User: How does this nanobody sit on its target, an archease domain-containing protein from the unclassified Parcubacteria group?

Target: MPDFEILPHTADLRIKVYGNSRAELFQNALRGMFESIAPTWKAGAGVQHEIAVVSTDQNALLIDFLSEALSLSDINDEAYTDIEITEFTNTELRGTLIGKSITRFAIEIKAVTHHGIDIKKIGERWETEIVFDV

Starting nanobody: QVQLVESGGGLVQAGGSLRLSCAASGSISSYKSVGWYRQAPGKQRELVAAIIFGIYINYADSVKGRFTISRDNAKNTVYLQMNSLKPGDTAVYYCNLRKSFLKPDPSYWGQGTQVTVSS

Folding the sequences together gives this model.
Amino acid sequence: MPDFEILPHTADLRIKVYGNSRAELFQNALRGMFESIAPTWKAGAGVQHEIAVVSTDQNALLIDFLSEALSLSDINDEAYTDIEITEFTNTELRGTLIGKSITRFAIEIKAVTHHGIDIKKIGERWETEIVFDV
Amino acid sequence: QVQLVESGGGLVQAGGSLRLSCAASGSISSYKSVGWYRQAPGKQRELVAAIIFGIYINYADSVKGRFTISRDNAKNTVYLQMNSLKPGDTAVYYCNLRKSFLKPDPSYWGQGTQVTVSS
């Protein structure tokens, strides 16, 4: 079972994300989103950013988390490959984004959409789809 | 490990056309990027064109409208149609396959094919 699957389309880009826990699902969603932009890495040291997100439920939390990471990426010209989570509930996520500077994206994600997000446990694994406006 | 063999390069006058081919020893459909790069003498290697996730096509600004990338997954072959060639297109052209943009996975390169555009 892969960590995520990229399902591209010309008007949007969809990924399906998996995890052995909800925290791992969020980590793999982050990786899937930044894989989807096809970044070109800038030589240099890694970067870290603190992140804190409060939302109304777990589906909204995923959207708001990814949207905040995308905003930070755009502001700082960075892409993130991991998050070290320090607080994680159905409505709150705190942690440290880990990544690196980039020189460009090949594919621009304009927004993380609500379509397709329905976090659920199937057997022993967590999963959801995520649809990006591109 | 996949092997890549480029062909179709050569000497051509400005305004002419060439078609490059890249034959892969294995399936190209599983790669997240299939593309062409070029390197002129004394310059760094640069992107020319790539097919990303099978449908998104990215061209360098300097070749947009003149070059067309395509592929034939059944033949494991990537093509670059080069029209309206300019002396500035002179370079060694390399085929590239990439499995991941985030992981430090090896990307795979061919040995290159020389394109020389005379004025």
């Amino acid at each position: 079972m892969p960590d995520f699957e990229i399902l591209p389309h010309t008007a949007d880009l969809r990924i399906k994300v998996y995890g052995n826990s909800r925290a791992e699902l969020f980590q793999n969603a982050l990786r899937g989103m930044f894989e989807s932009i096809a970044p070109t890495w800038k030589a240099g040291a890694g970067v870290q950013h603190e992140i804190a997100v409060v939302s109304t439920d777990q589906n909204a939390l995923l959207i708001d988390f990814l949207s905040e990471a995308l905003s930070l990426s755009d502001i700082n010209d960075e892409a993130y490959t991991d998050i070290e989570i320090t607080e994680f509930t159905n409505t709150e996520l705190r942690g440290t984004l880990i990544g690196k500077s980039i020189t460009r994206f090949a594919i621009e994600i304009k927004a993380v959409t609500h379509h397709g997000i329905d976090i659920k446990k199937i057997g022993e694994r967590w999963e959801t789809e995520i649809v990006f406006d591109v | 490990q996949v092997q890549l063999v480029e062909s179709g390069g050569g000497l051509v006058q400005a305004g002419g056309s060439l078609r490059l081919s890249c034959a892969a020893s294995g399936s190209i459909s599983s790669y997240k990027s299939v593309g062409w790069y070029r390197q002129a003498p004394g310059k760094q290697r640069e992107l020319v064109a790539a097919i990303i996730f099978g449908i998104y096509i990215n061209y360098a600004d300097s070749v947009k409208g003149r070059f067309t990338i395509s592929r034939d997954n059944a033949k494991n072959t990537v093509y670059l149609q080069m029209n309206s060639l300019k002396p500035g297109d002179t370079a060694v052209y390399y085929c590239n396959l990439r499995k991941s943009f985030l992981k430090p996975d090896p990307s795979y390169w061919g040995q290159g094919t020389q394109v020389t555009v005379s004025s």

Reply: Every structure and binding outcome here comes from computation, not measurement. Numbering is sequential along each chain, with no antibody scheme.

In the binder's CDR2 loop, Phe53 rests on target Ile6, Pro8, Leu13, Ser36 and Ile107, a mostly nonpolar patch, with binder Ile52, Ile55 and Tyr56 packed nearby. In CDR3, Phe101 and Leu102 lie against the target stretch from Arg31 to Trp41. Target Glu35 accepts hydrogen bonds from their backbones, bonds with binder Ser100 and forms a salt bridge with Lys32 of CDR1.

User: What happens on changing the binder's phenylalanine 53 to histidine?

Reply: The variant is predicted to bind more weakly. His53 hydrogen bonds to the backbone of target Glu35 and Ser36 but loses Pro8, Leu13 and Ile107. The new bonds apparently do not repay the lost nonpolar packing, and the starting design remains the baseline.

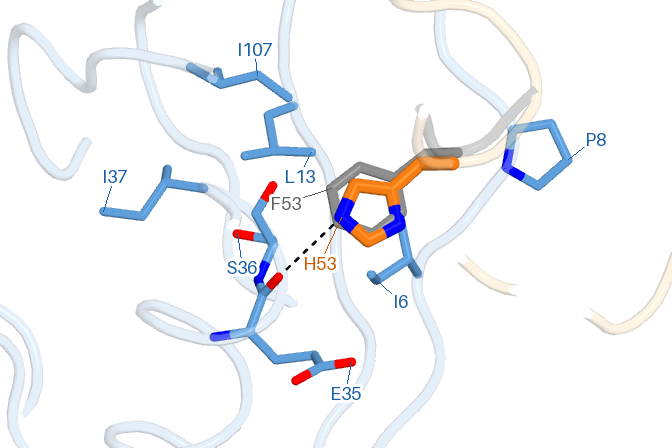
Phenylalanine 53 to histidine, with the old side chain gray, the new one orange and target residues, including Ile6, Glu35 and Ser36, blue. Each close-up shows one of several predicted models, with close polar atoms joined by dashes; the text counts only contacts that most of the models share.

User: What about phenylalanine 53 to tyrosine, phenylalanine 101 to tryptophan and leucine 102 to phenylalanine?

Reply: Computed binding goes down sharply. Tyr53 gains hydrogen bonds to the target backbone but loses Leu13, while Trp101 keeps the old contacts. Phe102 loses target Pro39 and the backbone bond to Glu35. Three larger side chains may crowd the interface, though none can be singled out.

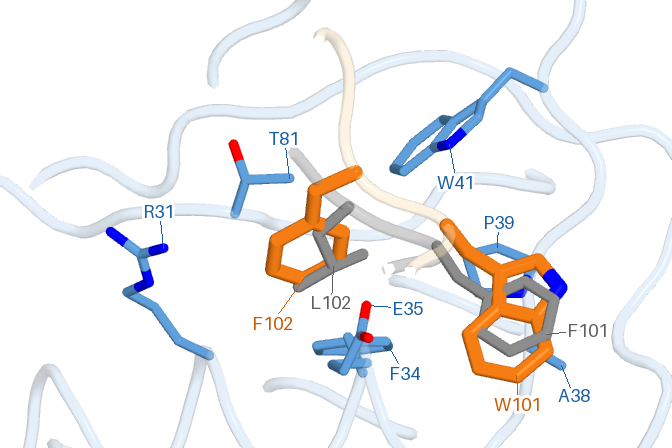
Leucine 102 to phenylalanine and phenylalanine 101 to tryptophan, beside target Phe34, Glu35 and Trp41.

User: And isoleucine 52 to proline, phenylalanine 53 to proline and tyrosine 56 to phenylalanine?

Reply: Predicted affinity decreases greatly, and no reliable placement emerges. All three original residues touch target Ile107, and Tyr56 also bonds to the backbone of target His9 and Asp12. Consecutive prolines may distort CDR2, while phenylalanine lacks tyrosine's hydrogen-bonding hydroxyl.

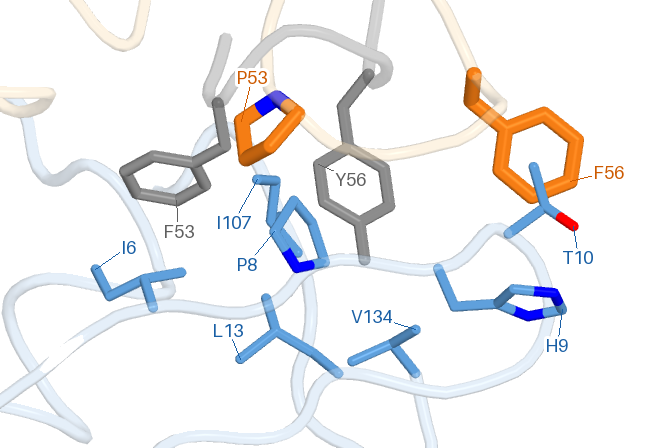
Tyrosine 56 to phenylalanine and phenylalanine 53 to proline, overlaid on the baseline pose near target Pro8, Leu13 and Ile107.

User: How do asparagine 58 to valine, serine 100 to histidine and phenylalanine 101 to isoleucine fare?

Reply: This combination is predicted to bind far more weakly, and its position on the target is uncertain. In the baseline, Asn58 only grazes target Ala106, whereas Ser100 bonds to Glu35 and Phe101 covers Glu35, Ala38 and Pro39. That makes the CDR3 substitutions the likelier causes.

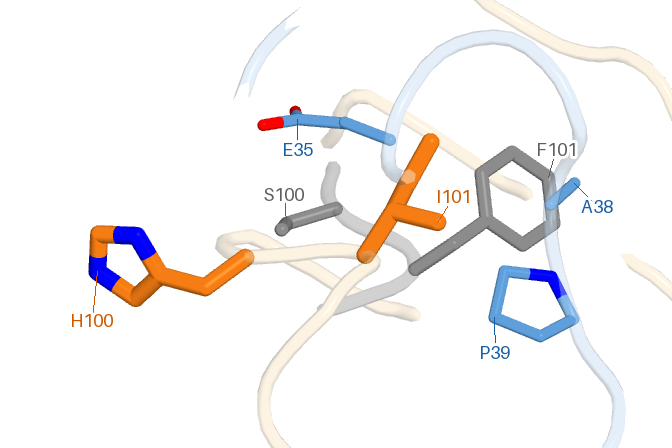
Phenylalanine 101 to isoleucine and serine 100 to histidine, with target Glu35, Ala38 and Pro39.

User: What does proline 106 to aspartate do?

Reply: Computed binding goes up, making this the new baseline. Neither side chain touches the target steadily, so the effect seems indirect. Binder Pro104 now meets target Trp41 and binder Lys32 reaches Ile6, while Leu102 loses target Pro39. Replacing a rigid proline may let CDR3 settle differently.

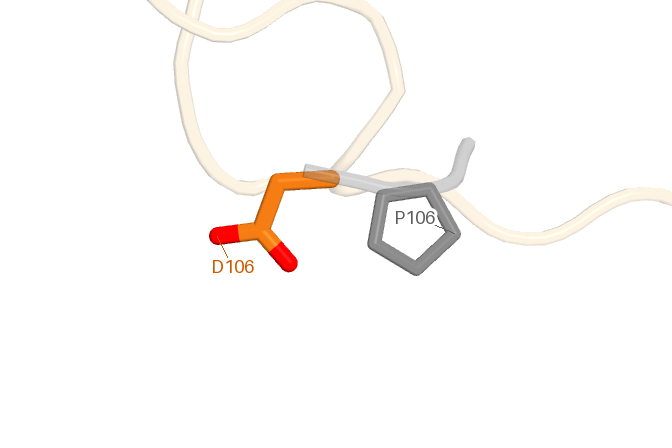
Proline 106 to aspartate, with no target residue close enough to draw.

User: What about phenylalanine 101 to leucine?

Reply: Predicted affinity decreases steeply, leaving no dependable model of the complex. Leucine is also hydrophobic, so the surface formed by target Glu35, Ala38 and Pro39 seems to favor the flat shape of the phenyl ring.

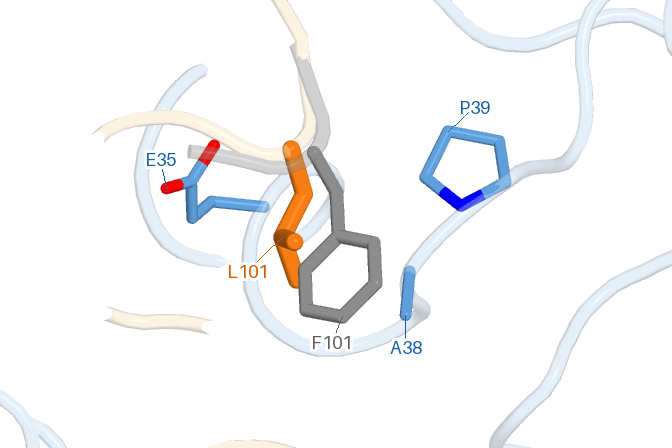
Phenylalanine 101 to leucine, with target Glu35, Ala38 and Pro39.

User: And phenylalanine 101 to tryptophan on its own?

Reply: It is predicted to bind more weakly. Trp101 keeps the same packing and the backbone bonds to target Glu35 and Trp41. Elsewhere, binder Asn58 gains a bond to target Arg104, but Phe53 loses target Pro8 and Leu13, and Ile55 also leaves Pro8. The larger ring may shift how CDR2 sits.

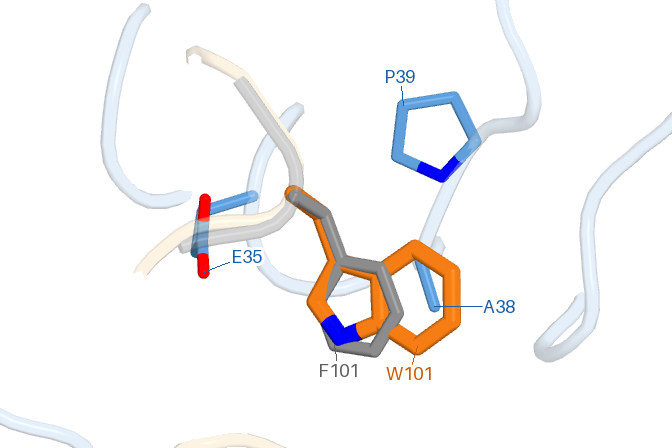
Phenylalanine 101 to tryptophan, beside target Glu35, Ala38 and Pro39.

User: What follows from tyrosine 56 to leucine, leucine 102 to glycine and proline 104 to serine?

Reply: Computed binding drops a long way, and the pose is unresolved. In the baseline, Tyr56 touches target Pro8, Leu13 and Ile107, Leu102 nestles among Arg31, Phe34, Glu35, Trp41 and Thr81, and Pro104 meets Trp41. Shrinking all three probably strips packing from both loops.

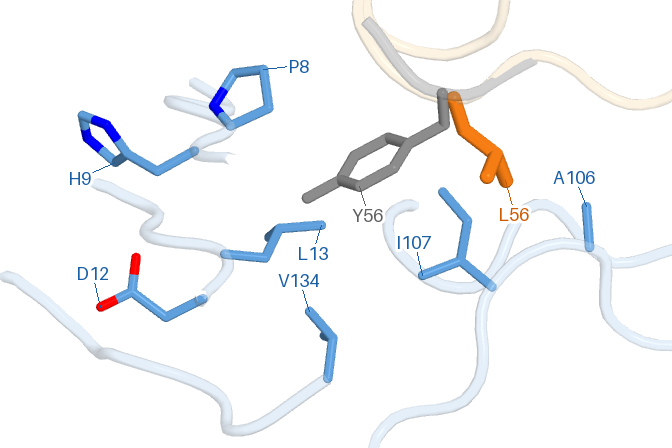
Tyrosine 56 to leucine, overlaid on the baseline pose near target Pro8, Leu13 and Ile107.

User: How about phenylalanine 53 to histidine, tyrosine 56 to glutamine and leucine 102 to tryptophan?

Reply: The variant is predicted to bind much more weakly, with no trustworthy pose to inspect. CDR2 becomes more polar where it faces target Leu13 and Ile107, and tryptophan may overfill the space binder Leu102 occupies. These effects cannot be separated here.

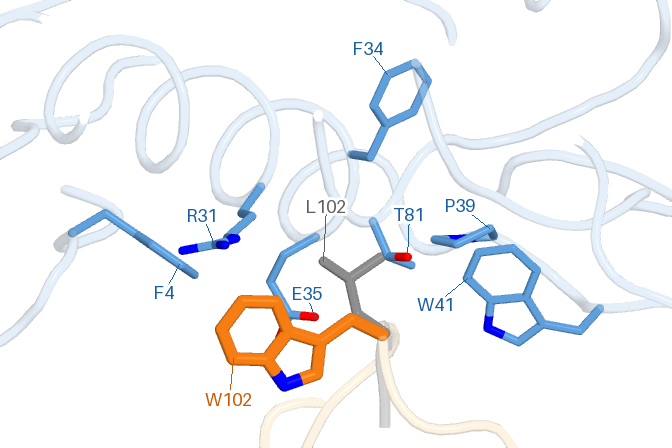
Leucine 102 to tryptophan, with target Arg31, Phe34, Trp41 and Thr81.

User: What does phenylalanine 53 to histidine do alone, now that the binder carries Asp106?

Reply: Predicted affinity decreases again. His53 trades target Pro8, Leu13 and Ile107 for bonds to the backbone of Glu35 and Ser36. Binder Ile55 and Tyr56 also lose contacts with target His9, suggesting that the disturbance spreads along the loop.

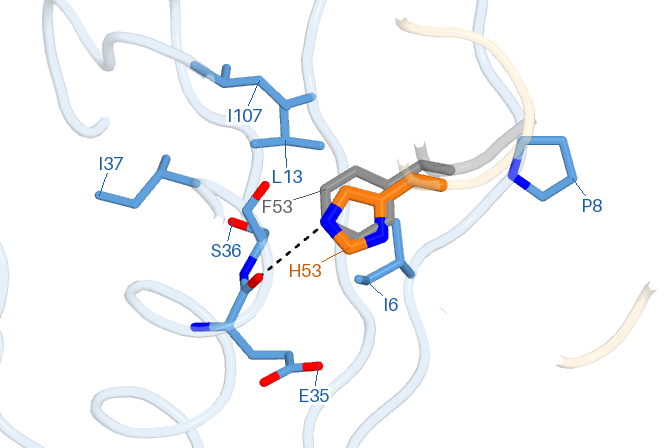
Phenylalanine 53 to histidine, among target Ile6, Pro8, Glu35 and Ser36.

User: And phenylalanine 53 to leucine?

Reply: Computed binding goes down by a large margin. Leu53 keeps target Ile6, Ser36 and Ile107 but misses Pro8 and Leu13, and binder Lys32 loses its salt bridge. Leucine seems to offer neither phenylalanine's reach nor histidine's partly compensating hydrogen bonds.

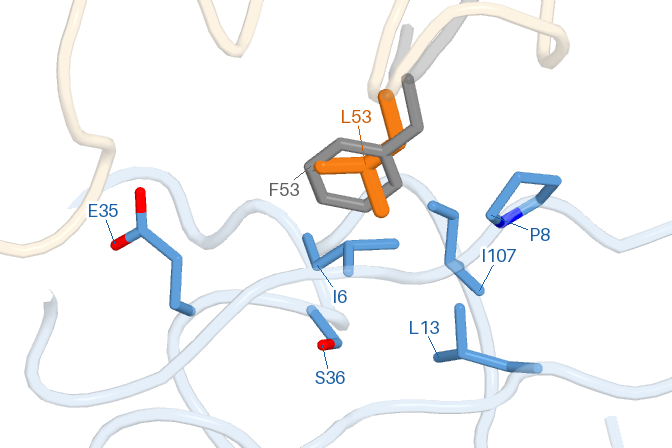
Phenylalanine 53 to leucine, among target Ile6, Pro8, Leu13 and Ile107.

User: What about phenylalanine 53 to histidine with isoleucine 57 to threonine and asparagine 58 to aspartate?

Reply: This variant is predicted to bind more tightly, and all three substitutions enter the baseline. Where Asn58 only brushes target Arg104 and Ala106, Asp58 forms a salt bridge with the first and packs against the second. Position 57 has no steady contact either way. His53 again covers less of the nonpolar patch, bonding to the backbone of target Ser36, and binder Lys32 loses its salt bridge. Since histidine alone lowers predicted affinity, its companions appear to outweigh that cost, most plausibly through the new charge pair.

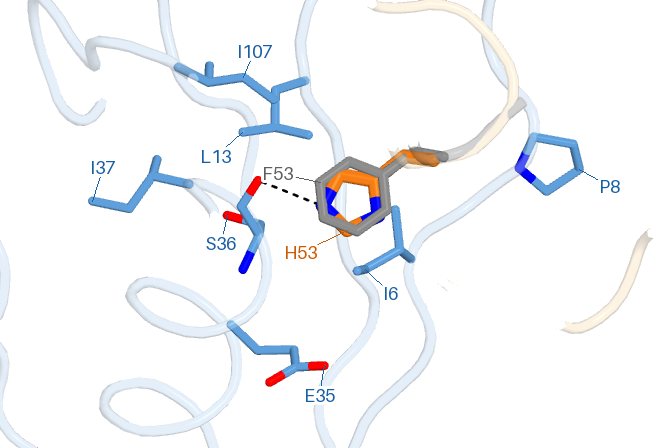
Phenylalanine 53 to histidine, with target Ile6, Glu35, Ser36 and Ile107.

User: How do lysine 32 to histidine, tyrosine 56 to valine and serine 100 to aspartate compare?

Reply: Predicted affinity decreases greatly. His32 keeps its packing and adds a hydrogen bond to target Glu35, and Val56 still touches target Ile107. Asp100, however, replaces serine's hydrogen bond with a negative charge beside the negative Glu35. Repulsion is a likely cause, although losing the tyrosine ring may contribute.

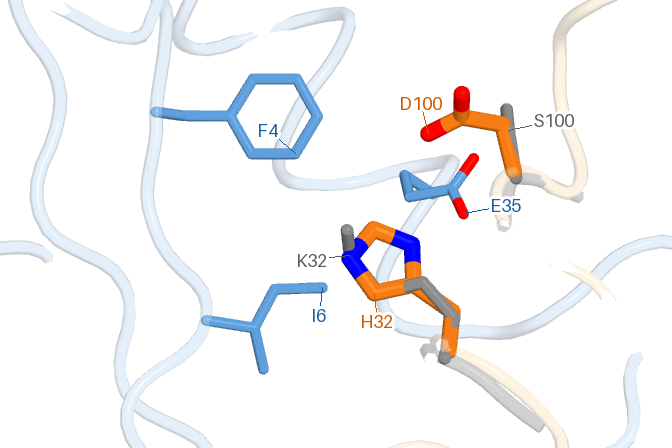
Lysine 32 to histidine and serine 100 to aspartate, near target Phe4, Ile6 and Glu35.

User: What happens with lysine 32 to alanine, isoleucine 55 to valine and arginine 98 to leucine?

Reply: Computed binding goes up, and this becomes the baseline. Val55 rests on target Pro8, whereas Ile55 only skims His9 and Thr10. Ala32 gives up most of lysine's contact with target Ile6 and Glu35, and position 98 has no steady contact before or after. Binder His53 gains packing against Glu35, and Tyr56 regains target Leu13. Smaller side chains may let the loops seat better, but no single substitution can take the credit.

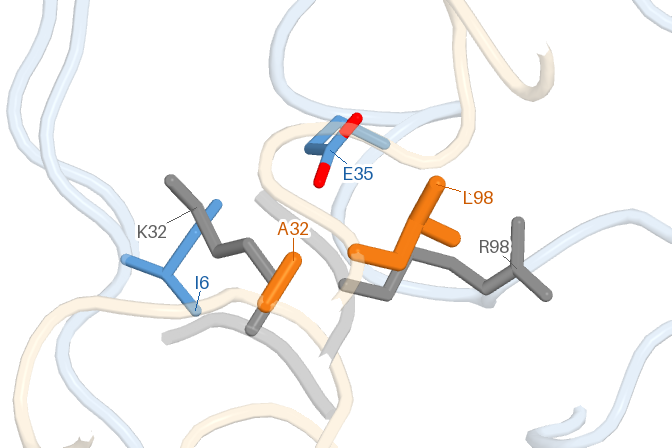
Lysine 32 to alanine and arginine 98 to leucine, with target Ile6 and Glu35.

User: And tyrosine 31 to phenylalanine, threonine 57 to leucine and lysine 103 to phenylalanine?

Reply: Predicted affinity is essentially unchanged, so the baseline stands. None of these positions engages the target steadily in either form, which probably explains the indifference. Binder Asp58 loses its packing against target Ala106 at no evident net cost.

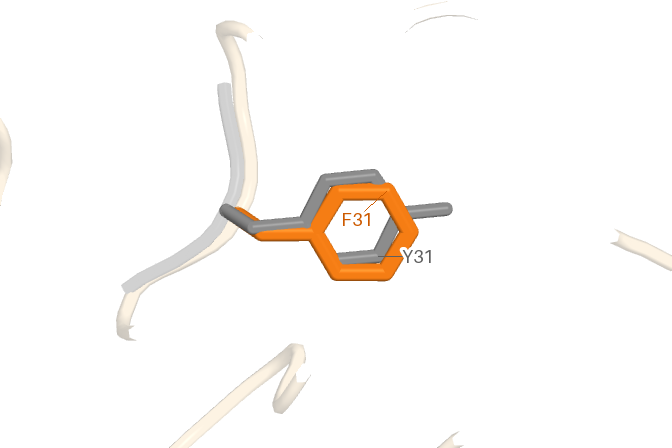
Tyrosine 31 to phenylalanine, with no target residue near enough to show.

User: What about valine 55 to serine?

Reply: Computed binding stays about level, and the baseline keeps valine. Ser55 lets go of target Pro8. Meanwhile, binder His53 gains a hydrogen bond to target Glu35, and Tyr56 exchanges target Leu13 for packing and a backbone bond at Ala106. The gains and losses may cancel.

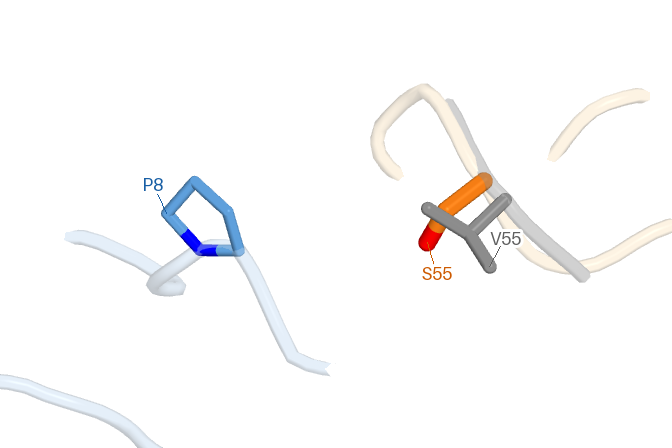
Valine 55 to serine, beside target Pro8.

User: Which design comes out best overall?

Reply: The current baseline, which has a confidently modelled interface and is predicted to bind far more tightly than the start. Its substitutions give it Ala32, His53, Val55, Thr57, Asp58, Leu98 and Asp106.

Final nanobody: QVQLVESGGGLVQAGGSLRLSCAASGSISSYASVGWYRQAPGKQRELVAAIIHGVYTDYADSVKGRFTISRDNAKNTVYLQMNSLKPGDTAVYYCNLLKSFLKPDDSYWGQGTQVTVSS

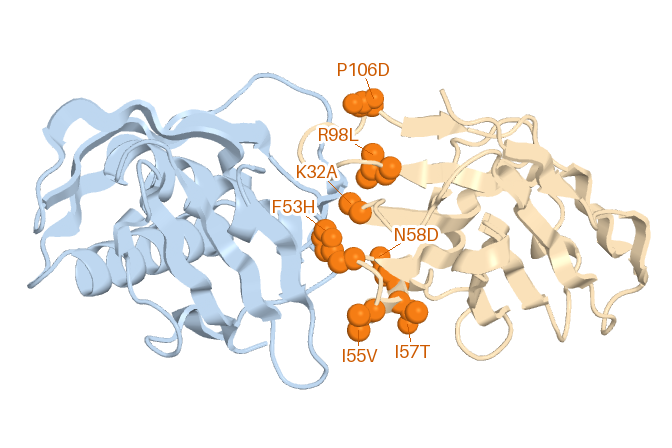
The whole final complex, with the target pale blue, the binder pale orange and side chains that differ from the start as orange spheres.

User: What does this target want from a binder?

Reply: In CDR3, the predictions favor a small, neutral hydrogen-bonding residue at 100 for target Glu35, phenylalanine at 101 over Ala38 and Pro39, and leucine at 102 against Arg31, Phe34 and Thr81. Binder Pro104 adds contact with target Trp41, and aspartate at 106 seems to help indirectly.

In CDR2, they favor Ile52 against target Ala38, Tyr56 on Leu13 and Ile107, and probably an acid at 58 facing target Arg104. Position 53 suits a ring beside target Ile6 and Ser36: phenylalanine beats histidine in direct comparisons, and histidine advances only alongside Thr57 and Asp58. Position 55 accepts valine or serine.

The predictions argue against leucine at 53 and against leucine or tryptophan at 101. With less certainty, because the evidence comes from combined substitutions, they also discourage a negative charge at 100, prolines at 52 and 53, nonaromatic residues at 56, and glycine or bulky rings at 102.